Editing a minibinder against a fungal DUF5082 protein

The surface we are looking at is mostly helical, with aromatic and aliphatic side chains among threonines, serines and charged groups. It belongs to a DUF5082 domain-containing protein from Aureobasidium pullulans.

Here is the target, possibly one domain of that protein: MDALNLNIQQLVESHLEANRTFDATKTALQQSDAAHILTKRNLHLTDLALIQRDREYQQISSALIQSKRKEIEQLKYQIEMRHKDIDTAGMTIAFLQDGLSDNAELMSGPYGSIRAATTDHDPTSELAQSIDESLSAGIDFGIESIRRWECEIEKSTTQIMALESQLAN

And here is the starting minibinder: RRVLPVSSSTSFREIILELLEEDDDDDDDDDDDDDEEEIVLEKGGREATLIIYRDDGNIVVVFENPETGSRFTFVFKL

Nothing was measured in a lab; every structure and outcome came from computation. Each variant was made from, and compared with, the best design up to then, which we will call the parent sequence. The binder has 78 residues, and every target residue we will meet is numbered above 80.

We begin with Glu67Asp, in a binder loop where glutamate formed a salt bridge with the target's Lys84. Predicted binding was essentially unchanged, and the edit was left behind. The shorter aspartate touched Lys84 without the bridge, suggesting that the bridge mattered little.

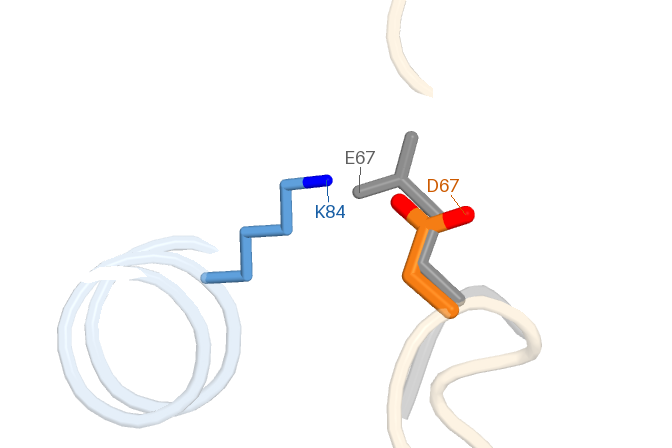
Glu67Asp beside Lys84, with the old side chain gray, the new one orange and the target's residues blue. Only one of the repeated predictions is pictured each time, with dashes for its possible hydrogen bonds; the text counts only contacts that most of the models share.

Next came Glu64Tyr and Ser70Tyr, on the fourth and fifth strands. Glu64 had no consistent partner, while Ser70 hydrogen-bonded to the target's Asp85. This variant was predicted to bind worse. It could not be placed reliably, so crowding near Asp85 is only a guess.

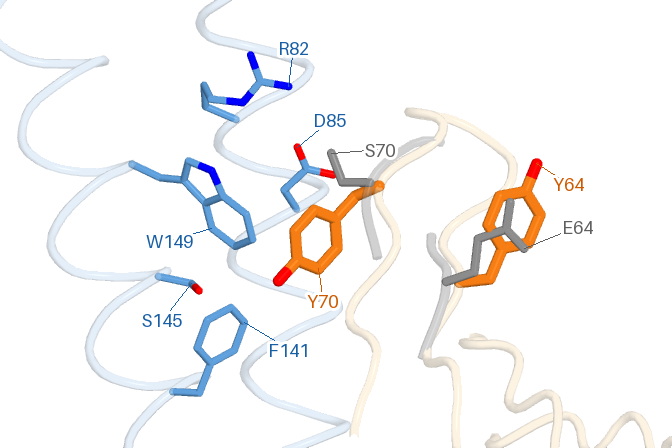
Ser70Tyr and Glu64Tyr, with target Arg82, Asp85 and Trp149.

Arg13Asp and Thr68Ile changed a helix residue touching the target's Leu106 and a loop residue that touched Met81 and hydrogen-bonded to Asp85. Predicted affinity was lower, with no dependable structure. Either the reversed charge or the missing hydroxyl could have been responsible.

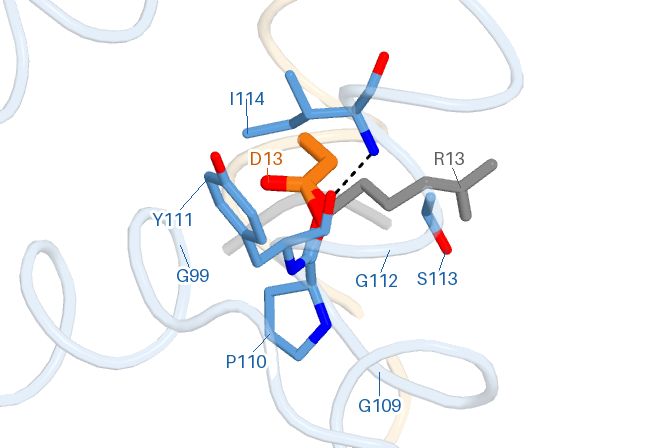
Arg13Asp, with target Gly99, Pro110 and Tyr111.

Phe76His replaced a fifth-strand ring lying against the target's Ser134 and Leu135. Predicted binding held about level, so the parent sequence stayed. Histidine hydrogen-bonded to Ser130 and Ser134, perhaps offsetting the loss of the Leu135 contact and of Lys77's backbone bond to Ser130.

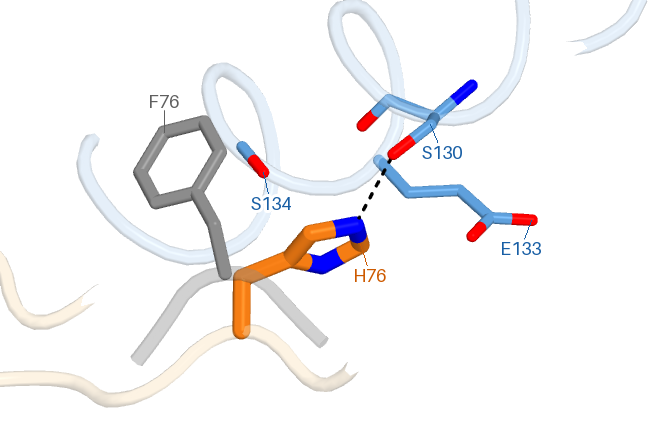
Phe76His near target Ser130, Glu133 and Ser134, with the old binder laid onto the new pose.

Asn65Ala came with Glu67Pro. Asn65, on the fourth strand, hydrogen-bonded to the target's Asp85, Thr88 and Lys84 backbone, while Glu67 paired with Lys84. By the model, this variant was less likely to bind, and its placement was uncertain. Lost hydrogen bonds or a loop stiffened by proline could explain that.

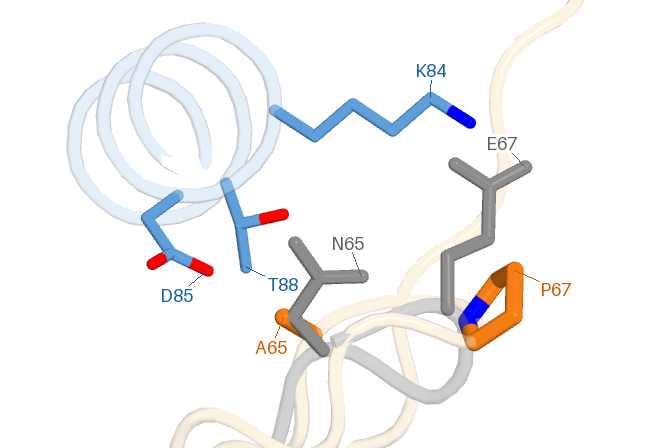
Asn65Ala and Glu67Pro, with target Lys84, Asp85 and Thr88.

Phe63Leu altered a fourth-strand residue resting on the target's Thr92, Phe95 and Leu96. Predicted binding was reduced. No trustworthy arrangement emerged, though branched leucine may have fitted poorly where a flat ring had lain.

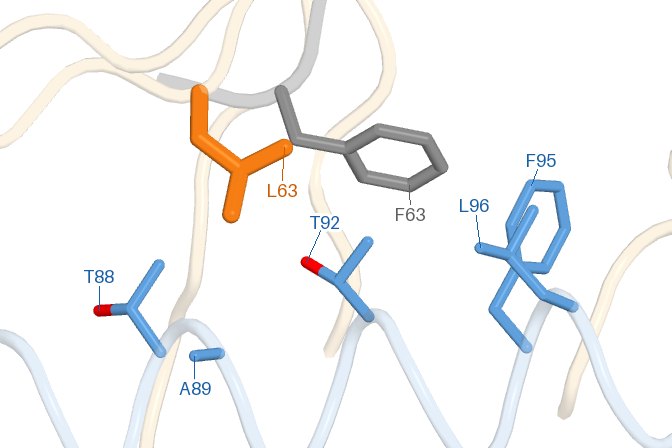
Phe63Leu, with target Thr92, Phe95 and Leu96.

On the fifth strand, Thr73Phe changed a residue with no regular target contact, and Phe76Val the ring beside Ser134 and Leu135. Predicted binding improved, and both edits entered the parent sequence. Phe73 grazed Phe141, Val76 kept the Ser134 contact, and the binder's Phe72 and Phe74 reached Gly142 and Ser134, respectively. The strand may have settled better, but neither edit can take sole credit.

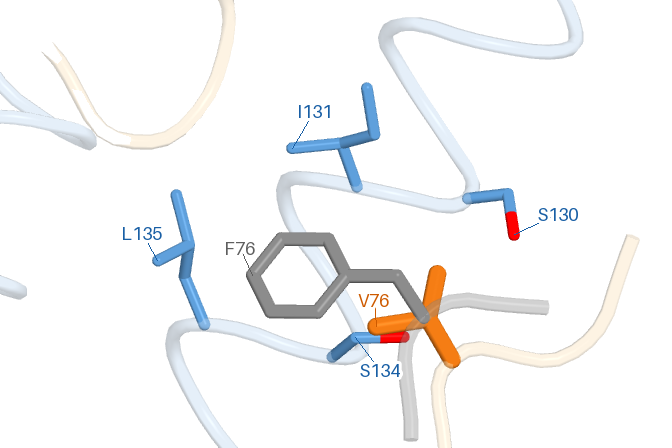
Phe76Val, with target Ser130, Ile131, Ser134 and Leu135.

Leu17Tyr and Arg46Ile followed. Leu17, in the helix, only brushed the target's Leu127, and Arg46, on the third strand, lay against Asp87 and Met91. The pair was predicted to bind better and was carried forward. Tyr17 reached His121, Leu127 and Ile131, while Ile46 added Thr88, so broader packing at either site may have helped.

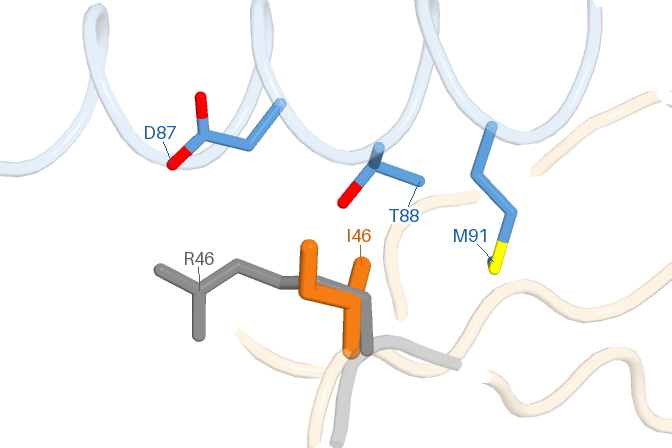
Arg46Ile, with target Asp87, Thr88 and Met91.

Phe12Ala and Tyr17Leu replaced two helix rings, the first touching the target's Phe95, Leu96 and Leu135, the second His121, Leu127 and Ile131. Predicted affinity was lower. Alanine retained only Phe95 and leucine only Ile131, which suggests that less hydrophobic surface was buried.

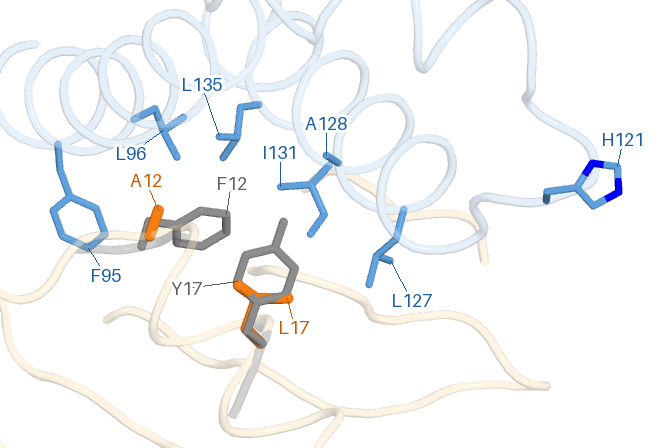
Phe12Ala and Tyr17Leu, with target Phe95, Leu96, Leu127 and Ile131.

Phe63Ser changed the strand residue then touching the target's Thr92 and Leu96. Predicted affinity was higher, and serine joined the parent sequence. It hydrogen-bonded to Thr92, while the binder's Ile15, Leu41 and Leu50 gained contacts with Phe95, Met91 and Thr92, respectively. A small polar residue may have let its neighbours close in while supplying a bond that leucine could not.

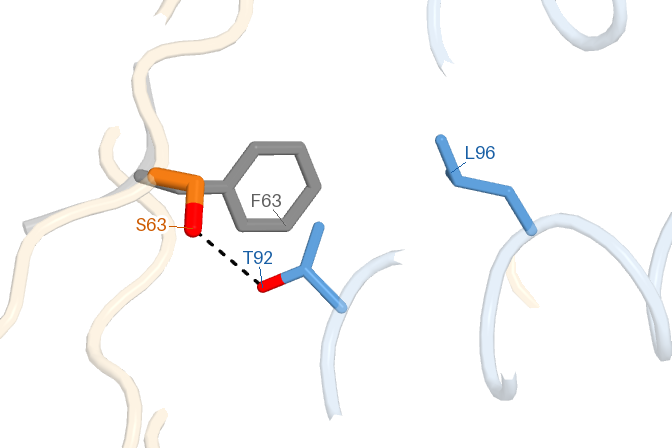
Phe63Ser, with target Thr92 and Leu96.

Ser11Thr added a methyl group to a loop residue hydrogen-bonded to the target's Asp102. Predicted binding was about the same, and serine stayed. Threonine lost that bond, but new contacts, including the binder's Leu4 with Phe95, may have compensated.

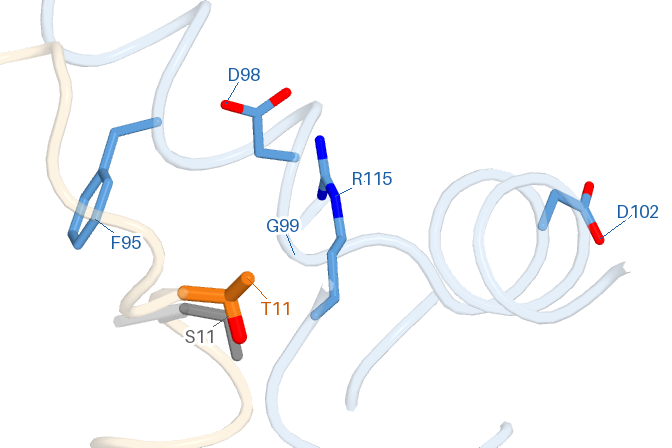
Ser11Thr, with target Phe95, Asp102 and Arg115.

Ser11Thr was then combined with Tyr17Asn, changing both Asp102's partner and the ring against His121, Leu127 and Ile131. The prediction hardly moved, and neither edit was kept. Asn17 made no lasting contact, and the binder's Ile16 and Leu20 lost theirs. Tyrosine was apparently dispensable here, which the contacts do not readily explain.

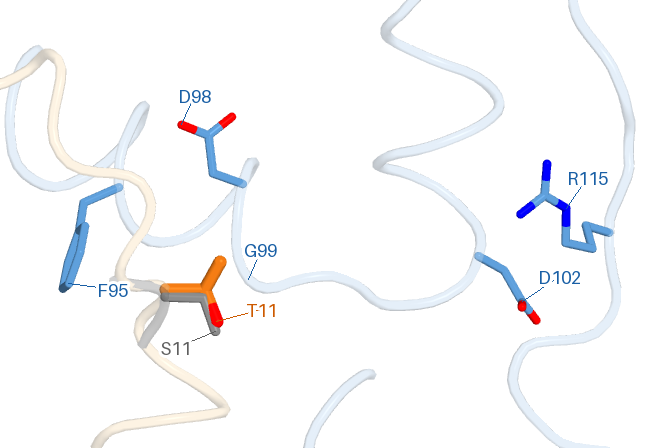
Ser11Thr in the paired variant, with target Asp98, Gly99 and Asp102.

Ser63Leu and Asn65Leu replaced the fourth strand's hydrogen-bond partners for the target's Thr92 and Asp85. Predicted binding was sharply reduced, and no reliable complex emerged. Leucines probably suited this polar patch poorly, though their separate effects are unknown.

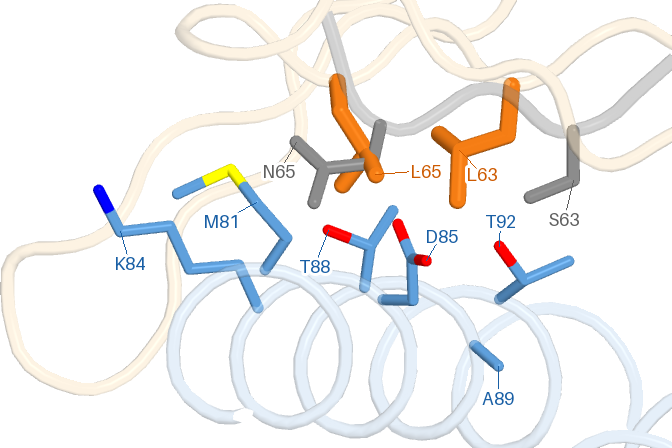
Ser63Leu and Asn65Leu, with target Asp85, Thr88 and Thr92.

Glu36Leu edited a second-strand residue with no persistent target contact. Predicted affinity was effectively unchanged, and the edit was dropped. Leucine found no partner either, as expected away from the interface.

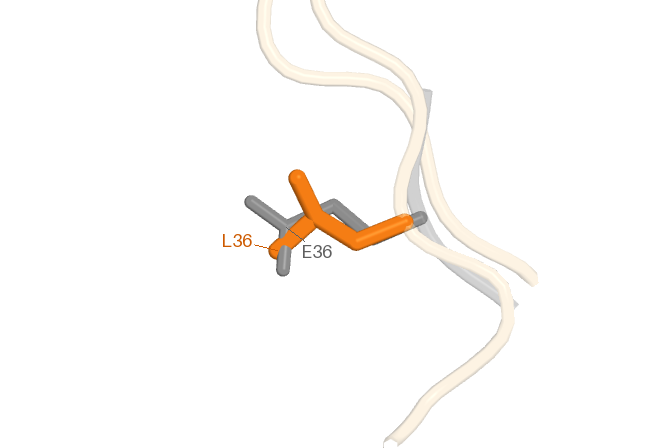
Glu36Leu, with no target residue near enough to draw.

Another variant joined Ser11Thr, at the Asp102 contact, to Phe72Met. That fifth-strand ring lay among the target's Ala89, Thr92, Phe141, Gly142 and Ser145. This design was predicted to bind far worse. Methionine lost Gly142, and the binder's Leu50 and Ser70 lost packing against Thr92 and Asp85. Since Ser11Thr alone had been neutral, losing the ring's broad, rigid shape was the likely cause.

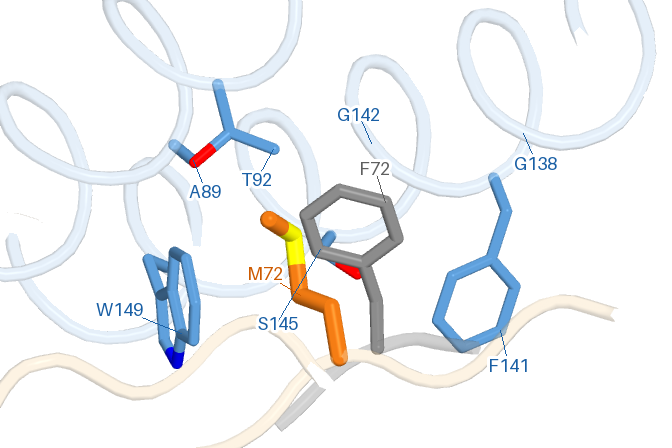
Phe72Met, with target Ala89, Thr92, Phe141 and Gly142.

Arg13Glu came with Glu64Asp. Arg13 formed a salt bridge with the target's Asp132 and hydrogen-bonded to the backbones of Gly99 and Ala128, whereas Glu64 merely skimmed Thr88. By the model, binding was less likely. Glu13 kept only a contact with Asn103, and Asp64 still skimmed Thr88, so the charge reversal seems the likelier cause.

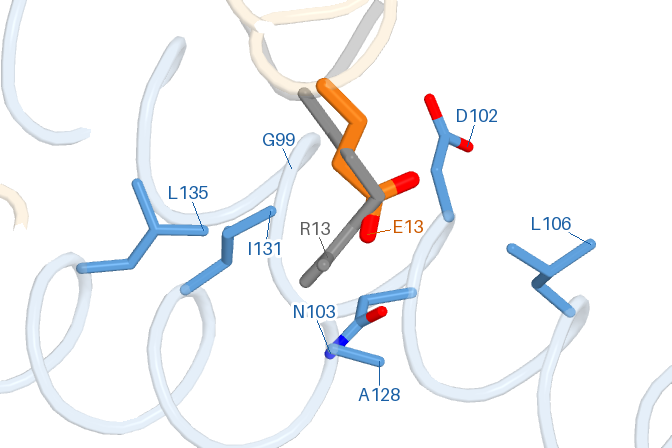
Arg13Glu, with target Gly99, Asn103 and Ala128.

Tyr17Met and Glu64Asn changed the ring beside His121, Leu127 and Ile131 and that same light contact with Thr88. Predicted affinity was much lower. Met17 held only Leu127, while the binder's Ser11 lost its bond to Asp102 and Ser70 its contact with Trp149. Because asparagine had been tolerated at position 17, lost tyrosine packing alone is an incomplete explanation.

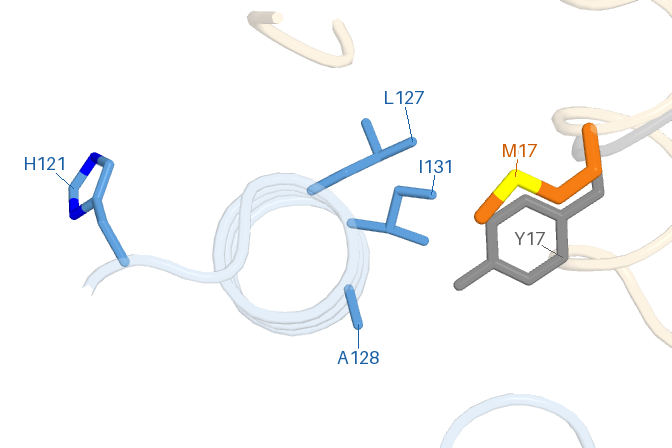
Tyr17Met, with target His121, Leu127 and Ile131.

Glu47Thr and Ser63Phe changed a third-strand residue whose backbone bonded to the target's Thr88, and the serine bonded to Thr92. Predicted binding was reduced. Thr47 preserved the backbone bond, while Phe63 touched Thr92, Phe95 and Leu96 but made no hydrogen bond, consistent with the earlier preference for serine.

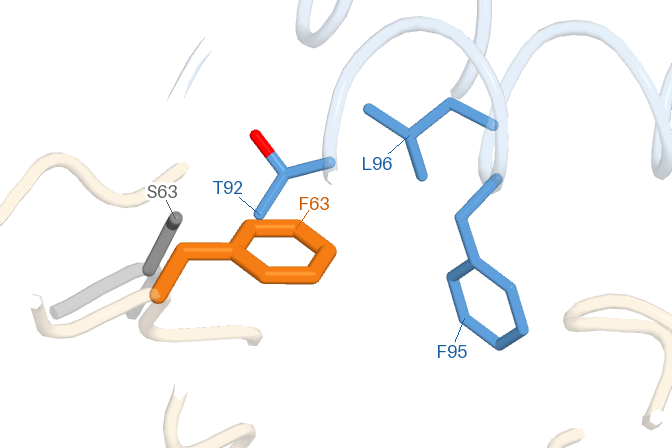
Ser63Phe, with target Thr92, Phe95 and Leu96.

The best design overall thus carried Leu17Tyr, Arg46Ile, Phe63Ser, Thr73Phe and Phe76Val. It was predicted to bind far better than the start, with a confidently modelled interface.

Its sequence was: RRVLPVSSSTSFREIIYELLEEDDDDDDDDDDDDDEEEIVLEKGGIEATLIIYRDDGNIVVVSENPETGSRFFFVVKL

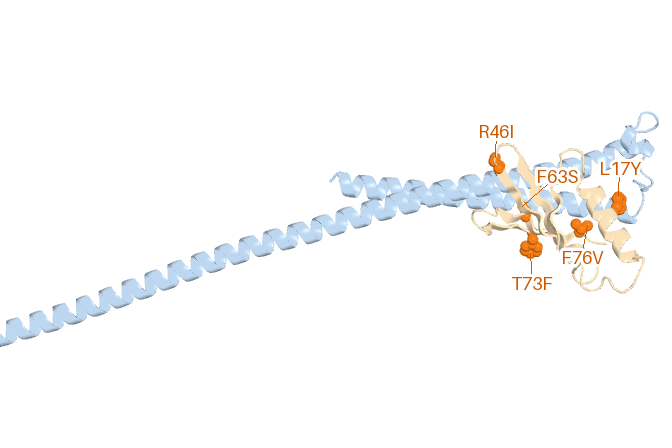
The final complex, with the target pale blue, the binder pale orange and side chains that differ from the start as orange spheres.

So what does this target want? The predictions favor an aromatic ring at binder position 72, against the target's Ala89, Phe141 and Gly142, and a small hydroxyl side chain at 63, facing Thr92. Paired edits suggest, less firmly, a large hydrophobe at 12 for Phe95, Leu96 and Leu135, arginine at 13 for Asp132, and compact hydrogen-bonding residues at 65, 68 and 70 around Asp85. Tyr17 with Ile46, and Phe73 with Val76, were favored as pairs.

The predictions argue against methionine at 72, leucine or phenylalanine at 63 and, more tentatively, an acid at 13 or hydrophobic replacements around Asp85. They favor packing the target's hydrophobic patches while keeping partners for the polar groups beside them.